# A minibinder interface on an S24 family peptidase

Target, an S24 family peptidase from Desulfovibrionaceae: MDAKVTAAGNGLPTPEHEDYYAVPLVDEAGAGPGIIPQGQLLSWFLVWRHQETIRHRADLIAVRIAKGSDSMAPTLAPGDIVLVDRQDKNADRPGRIMLVMDPDGAGKVKRVHAQHLPEEKDYRLTYYSDNAAAYPPEVYSLKRDFEGDWHRAIVGRVIWAWSDVSGK

Starting binder, 66 residues: MRRLLKKVQKGDNYFFLYQLEDVYELVVVKYKDGITDVYFYDLSKDIFEDMKNNFDDYDFSQYVKN

Here is the predicted structure of the unmutated complex.
């Protein structure tokens, strides 16, 4: 697919297909750690391969925030598309926005705090929301609620978001 | 998962009281200017009972951070 180019100044090379990642786009329900089934793929989402914060990441998915999913308002709104790095599950620094799962396997986009509890040989895992008035924190035990397995809890870190504001 | 017992908003701060068995916890979520912070406080049983019985009017000043 040839990229369409808006007229620009001299000295910039025309983008080529190789300059983009084609990232799978799924709904929140189809967002998970494994191979994306063909029936859950909505489309391909093109991202600039050379973008400073993207170029080093090898396992990206794009996720559309579900209609009615407003827990991260006003930071994220229903219909927004988030870019998730599934190789970045690091929650050492609190407040990162991550794609996570609850103990029933339901996917959510939340801020995450992971606190080591050394005497219990466990972690306290808290999912919390920017829309705090409507969505209280969800406080879990990694050992008790996720069988001690981080892959059951954290899918990956949200690194970019896009909003379609054309009808606003 | 800890059971949420009480919640209240005061200004930019949202206060949530949790209990699991004999573990008592206050979680504070602060939302201001696009920034969301979270703080955790383990409570003694005496403080927990006082908080629970008077949550909406409790003085949370020692649990509020800048």
């Amino acid at each position: 697919m040839d990229a369409k180019v808006t007229a620009a100044g001299n000295g910039l090379p025309t983008p080529e297909h190789e300059d983009y990642y084609a990232v799978p786009l799924v709904d929140e329900a189809g967002a998970g750690p494994g191979i994306i089934p063909q029936g859950q793929l909505l489309s391909w989402f093109l991202v600039w391969r050379h973008q400073e914060t993207i170029r080093h990441r090898a396992d990206l998915i794009a996720v559309r925030i579900a209609k009615g999913s407003d827990s991260m308002a006003p930071t994220l709104a229903p219909g927004d598309i988030v870019l998730v790095d599934r190789q970045d599950k690091n929650a050492d620094r609190p407040g990162r926005i991550m794609l996570v799962m609850d103990p029933d396997g339901a996917g959510k986009v939340k801020r995450v705090h992971a606190q080591h509890l050394p005497e219990e040989k466990d972690y306290r895992l808290t999912y919390y929301s920017d829309n705090a008035a409507a969505y209280p924190p969800e406080v879990y035990s990694l050992k008790r609620d996720f069988e001690g397995d981080w892959h059951r809890a954290i899918v990956g870190r949200v690194i970019w978001a896009w909003s379609d504001v054309s009808g606003k | 998962m800890r059971r949420l017992l009480k919640k209240v908003q005061k200004g930019d701060n949202y206060f949530f009281l949790y209990q699991l068995e004999d573990v008592y916890e206050l979680v504070v979520v602060k939302y201001k200017d696009g920034i969301t912070d979270v703080y955790f406080y383990d409570l003694s049983k005496d403080i927990f009972e006082d908080m629970k019985n008077n949550f909406d009017d409790y003085d949370f000043s020692q649990y509020v951070k800048n």

The site spanned several target strands, bearing Arg111, His113, Arg124, Thr126, Tyr128, Val139 and Tyr140, and a loop that included Asp130, Ala132, Ala133, Pro136 and Pro137. The binder met this surface with four strands and its N-terminal loop.

None of these binders was made or assayed, and all structures and binding effects are predictions. Each design was built on the current lead, the best binder up to that point, and compared with it.

## Hydrogen bonds to the target loop

The first edit, Y18N, was predicted to destabilize the complex severely. Tyr18, on the binder's second strand, had packed against target Val139 and hydrogen-bonded to the backbone of target Pro137. With asparagine, the binder could not be placed reliably. Asparagine can donate a hydrogen bond too, but it probably lacked both the reach and the packing surface of tyrosine.

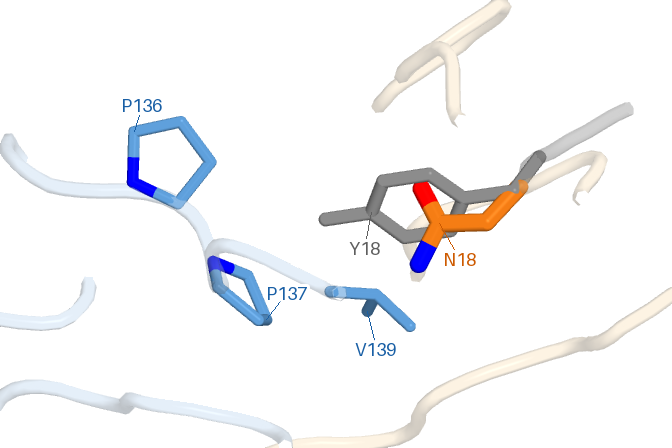
Y18N beside target Pro136, Pro137 and Val139, with the old side chain in gray, the new one in orange and target residues in blue. Dashes in these pictures mark polar contacts in a single prediction; the text goes by what most predictions agree on, which may be fewer bonds.

A large destabilization was also predicted for T36R. On the fourth strand, binder Thr36 had rested against target Arg111 and Tyr128 while hydrogen-bonding to target Asp130. The variant gave no dependable binding geometry. Although arginine might seem a natural partner for that aspartate, it may have been too long for the space and repelled by target Arg111.

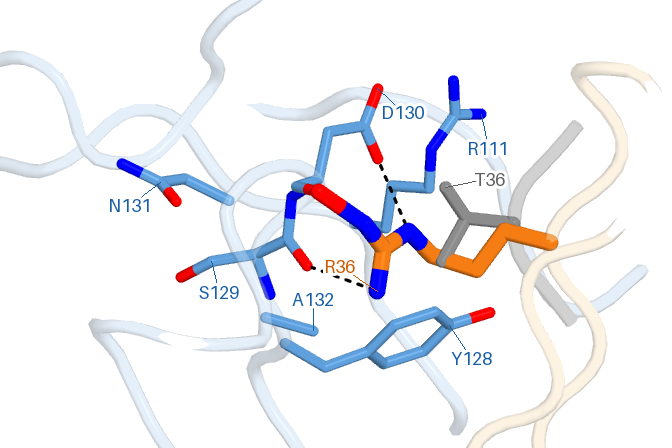
T36R with target Arg111, Tyr128 and Asp130 among its neighbors.

## The N-terminus and the middle strands

Together, M1R and V23D left the predicted stability about the same. Binder Arg1 lay against target Tyr140 as Met1 had, but its backbone no longer bonded to target Asp145, and the backbone bond between binder Arg2 and target Val139 also disappeared. Binder position 23, on the third strand, had no lasting contact before or after. The contacts did not explain why these losses cost so little, and neither edit was kept.

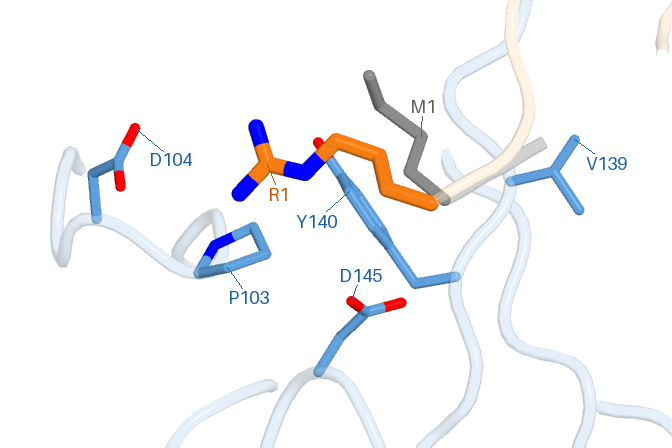
M1R near target Val139, Tyr140 and Asp145.

The pair Y14F and E25V was likewise predicted to be roughly neutral. On the second strand, binder Phe14 covered target Ala132 and Ala133 just as tyrosine had, suggesting that the hydroxyl was dispensable. On the third, binder Val25 only grazed target Arg124, with which Glu25 had formed a salt bridge. Binder Arg2 also ceased to lie near that arginine, so reduced repulsion may have offset the lost attraction. The starting binder remained the current lead.

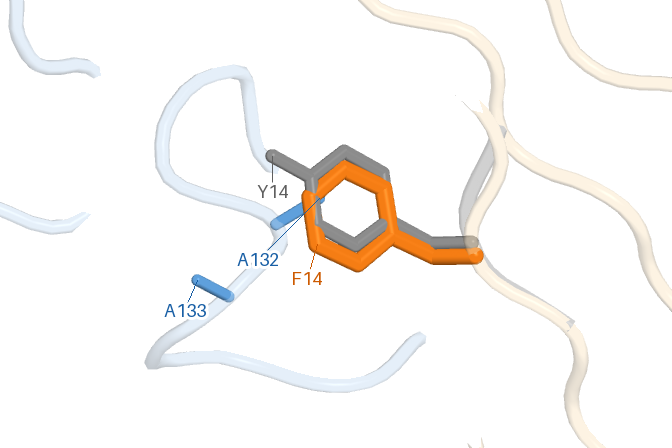
Y14F next to target Ala132 and Ala133.

## Across the binder's sheet

D37I was predicted to destabilize the complex. Binder Asp37, on the fourth strand, had made no persistent contact with the target, yet the variant could not be positioned with confidence. The contacts offered no explanation. Side chains alternate between the faces of a strand, so this one probably pointed away from the site and may have mattered to the binder's own fold.

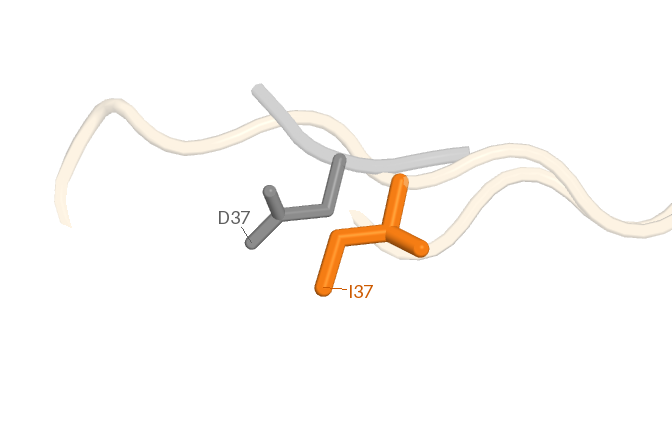
D37I on the binder, with no target residue near enough to draw.

Combining V29G with F40I brought a steep fall in predicted stability. Binder Val29, on the third strand, had touched target Ala132 and Pro137, and binder Phe40, on the fourth, had covered target His113 and Thr126. No trustworthy arrangement emerged for the variant. Both edits removed nonpolar surface, and glycine also tends to weaken strands, but their effects could not be separated.

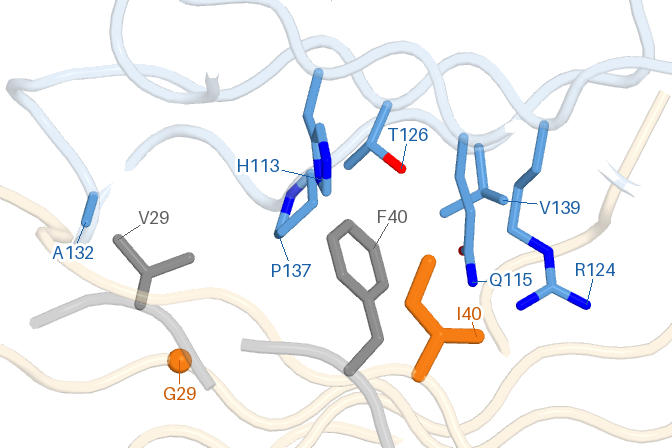
V29G and F40I among target residues including His113, Thr126, Ala132 and Pro137.

K7L with D37M was predicted to destabilize the complex greatly. Binder Lys7, on the first strand, had only brushed target Ala133, and the new design had no reliable placement, so contacts again explained little. Both designs that made binder Asp37 hydrophobic fared poorly, although here K7L could have shared the blame. The current lead was still the starting binder.

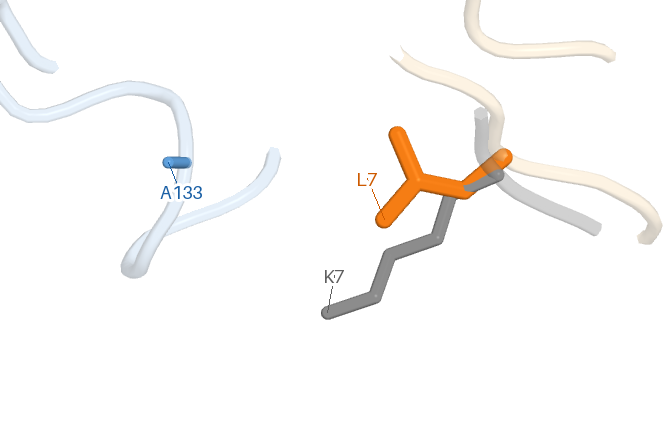
K7L alongside target Ala133.

## Around target Arg124

R2Y was predicted to stabilize the complex greatly, and this design became the current lead. In the N-terminal loop, binder Arg2 had held its positive charge close to target Arg124. Tyr2 instead hydrogen-bonded to that arginine and packed against it and target Tyr140, while preserving the packing and backbone bond with target Val139. Elsewhere, binder Glu21 gained a salt bridge to target Arg144, and binder Val27 loosened from target Pro137. Replacing a repulsive neighbor with a neutral one that packed well plausibly accounted for the gain.

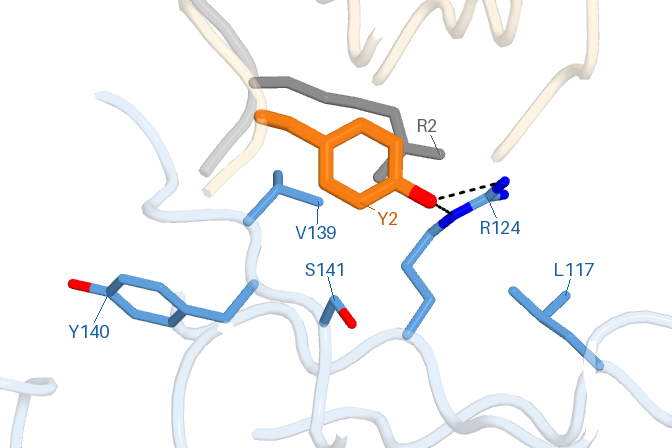
R2Y amid target Arg124, Val139 and Tyr140.

On this background, V23D alone was predicted to be strongly destabilizing. Binder Val23 had scarcely reached target Arg124, whereas Asp23 formed a salt bridge with it. Some packing was gained elsewhere, but binder Leu4, Tyr14 and Tyr31 lost contact with target Pro136, Ala132 and Pro74, respectively. The same edit had been tolerated alongside M1R, when it formed no bridge, so the new attraction may have come at the expense of the wider fit.

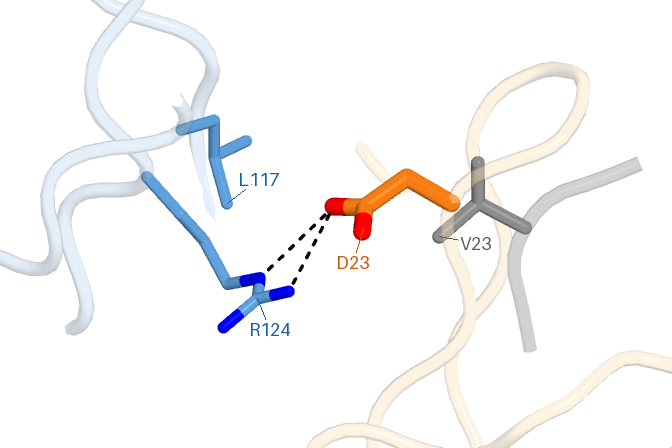
V23D near target Leu117 and Arg124.

## The central strands of the interface

A large predicted loss of stability followed E25I with V27F. Binder Ile25 still leaned on target Arg124 but could not form the salt bridge. Also on the third strand, binder Phe27 pressed against target Thr126 and Pro137, where valine had made only light contact with the site. Meanwhile, binder Val29 lost target Ala132 and binder Phe40 lost target Thr126. The larger ring may have crowded its neighbors, though neither edit was tested alone.

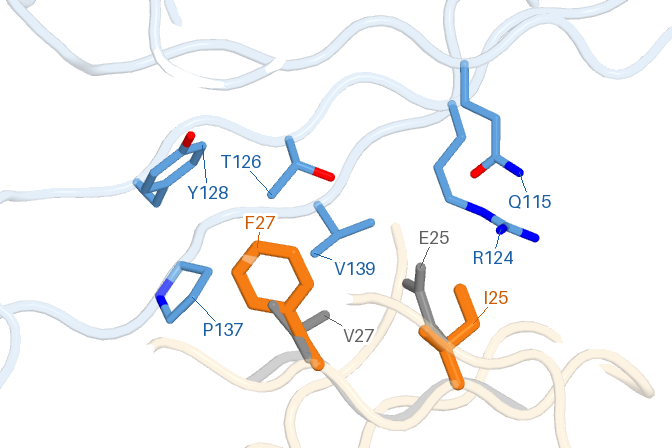
E25I and V27F facing target Arg124, Thr126 and Pro137.

V29Y with F40H was also predicted to destabilize the complex sharply. Binder Tyr29 retained valine's contacts and added packing on target Tyr128 and a hydrogen bond to the backbone of target Ser129. Binder His40 stayed on target Thr126 and hydrogen-bonded to target His113 and Gln115. However, binder Thr36 lost its hold on target Arg111 and Asp130, and binder Tyr31 left target Pro74. The pair's new interactions apparently failed to repay those it displaced, and the current lead still carried only R2Y.

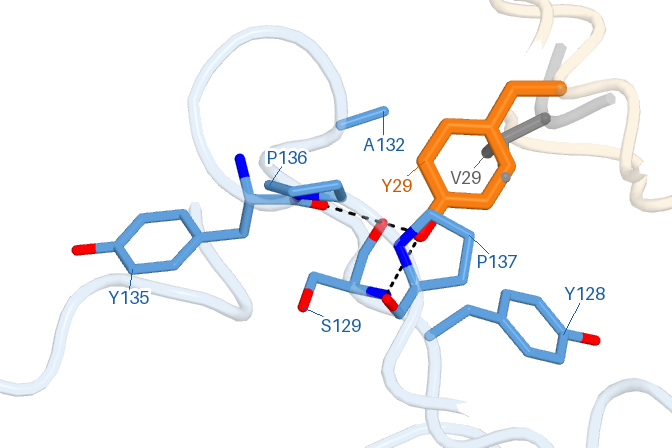
V29Y with target Tyr128, Ser129, Ala132 and Pro137.

## The flanks at target Arg124 and Asp130

E25S lowered the predicted stability of the complex and was not kept. Binder Ser25 hardly reached target Arg124, giving up glutamate's packing and salt bridge. Binder Tyr2 also lost its hydrogen bond to that arginine, and binder Phe40 exchanged target His113 for Arg124 and Val139. Since valine had been tolerated here alongside Y14F, the cost may have reflected this rearrangement, or serine's weaker preference for strands, more than the missing charge.

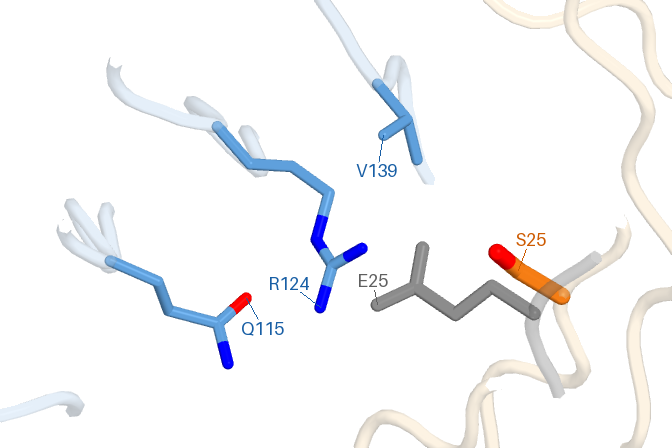
E25S beside target Gln115, Arg124 and Val139.

Y2M was predicted to stabilize the complex, giving a new current lead. Binder Met2 kept the backbone bond and packing with target Val139 but gave up tyrosine's contacts with target Arg124 and Tyr140. Binder Val27 settled back onto target Pro137. Tyrosine's extra contacts therefore seemed unnecessary, and a flexible, uncharged side chain may have avoided repulsion while letting the sheet sit better.

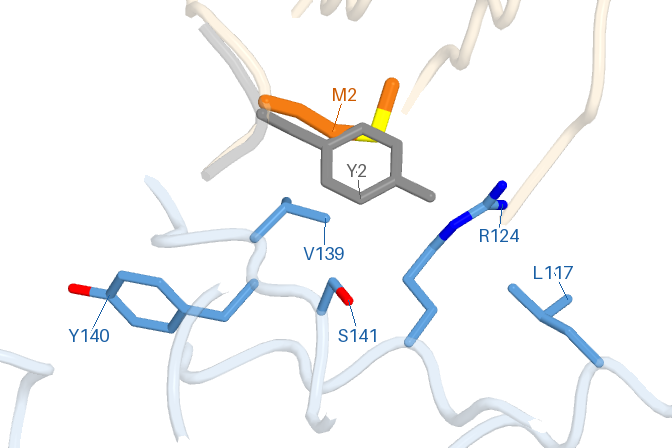
Y2M in the vicinity of target Arg124, Val139 and Tyr140.

E25V with Y31I raised the predicted stability, and both edits were carried forward. Binder Val25 again lost the salt bridge and only skimmed target Arg124. Farther along the third strand, binder Ile31 packed against target Asp130, whereas Tyr31 in the preceding lead had rested on target Pro74. Both new residues are beta-branched and favor strands, which may have helped. The earlier neutral result for E25V with Y14F hinted at a role for Ile31, but no design isolated it.

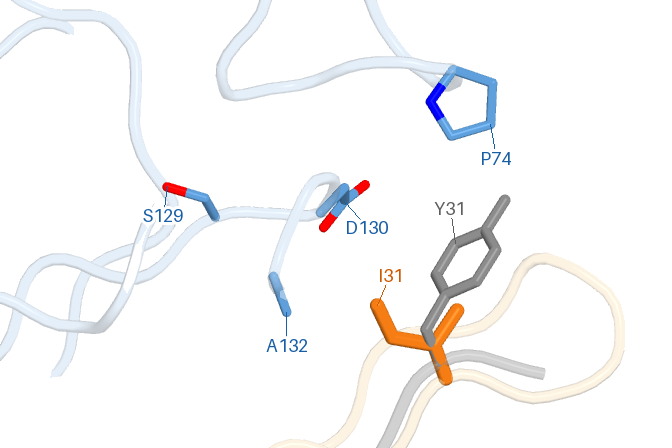
Y31I close to target Pro74 and Asp130.

For D42F, the prediction was a heavily destabilized complex. Binder Asp42, on the fourth strand, had formed a salt bridge with target Arg124, and Phe42 merely packed against it. The binder shifted, losing the backbone bonds from its Met1 and Met2 to target Asp145 and Val139, as well as the bridge from its Glu21 to target Arg144. With binder Glu25 already gone, Asp42 was probably an important anchor, and it stayed in the current lead.

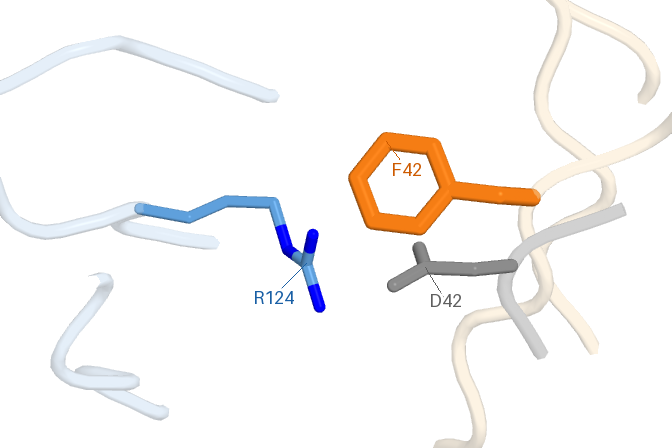
D42F opposite target Arg124.

I31R made little difference to the predicted stability and was not adopted. Binder Arg31 packed against target Asp130 as isoleucine had, adding a salt bridge and a hydrogen bond to its backbone. The cost of stripping water from the charges and ordering a long side chain may have cancelled those gains.

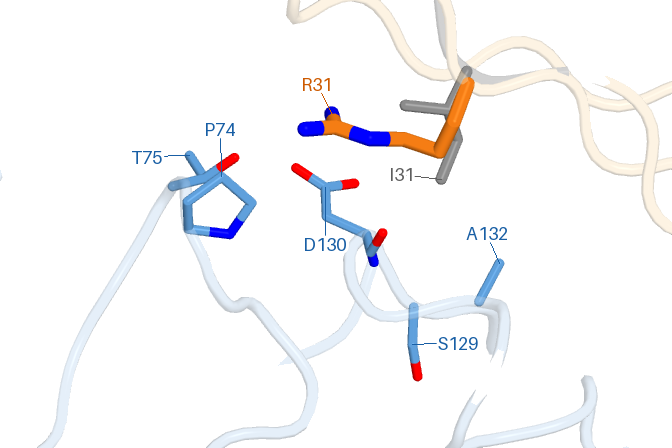
I31R with target Pro74, Ser129 and Asp130 nearby.

## The interface as a whole

The best design overall carried R2M, E25V and Y31I, which together were predicted to stabilize the complex greatly relative to the start. Its interface was modelled with confidence.

Its sequence: MMRLLKKVQKGDNYFFLYQLEDVYVLVVVKIKDGITDVYFYDLSKDIFEDMKNNFDDYDFSQYVKN

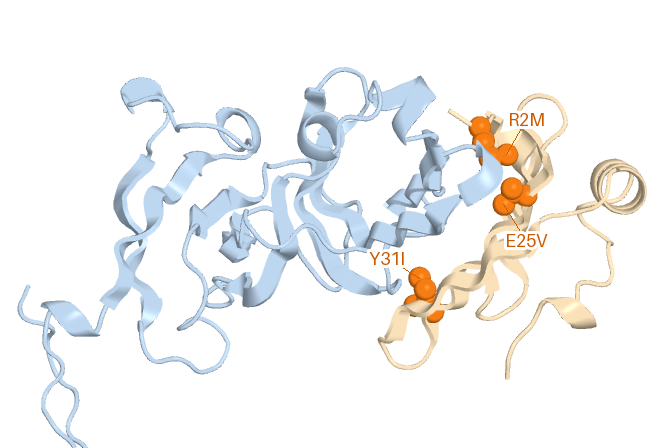
The whole final complex, with the target in pale blue, the binder in pale orange and the side chains that differ from the start as orange spheres.

The predictions favored a binder that covered the target's alanine- and proline-rich loop with nonpolar and aromatic side chains, here Leu4, Tyr14, Phe16, Val27 and Val29, while its Val38 and Phe40 lay on the target's strands. Single edits pointed to binder Tyr18, Thr36 and Asp42 as anchors: a long aromatic donor for the backbone of target Pro137, a compact polar residue for target Asp130, and an acid for target Arg124.

At binder position 2, the predictions preferred an uncharged residue against target Val139, with methionine ahead of tyrosine and arginine last. Position 25 accepted glutamate or valine, and position 31 did about equally well with isoleucine or arginine.

They disfavored arginine at binder positions 2 and 36, serine at 25, hydrophobic replacements for Asp37, and the paired edits that resized Val27 or Val29. Added salt bridges and hydrogen bonds, as with binder Asp23, brought no predicted benefit when the existing fit across the site was disturbed.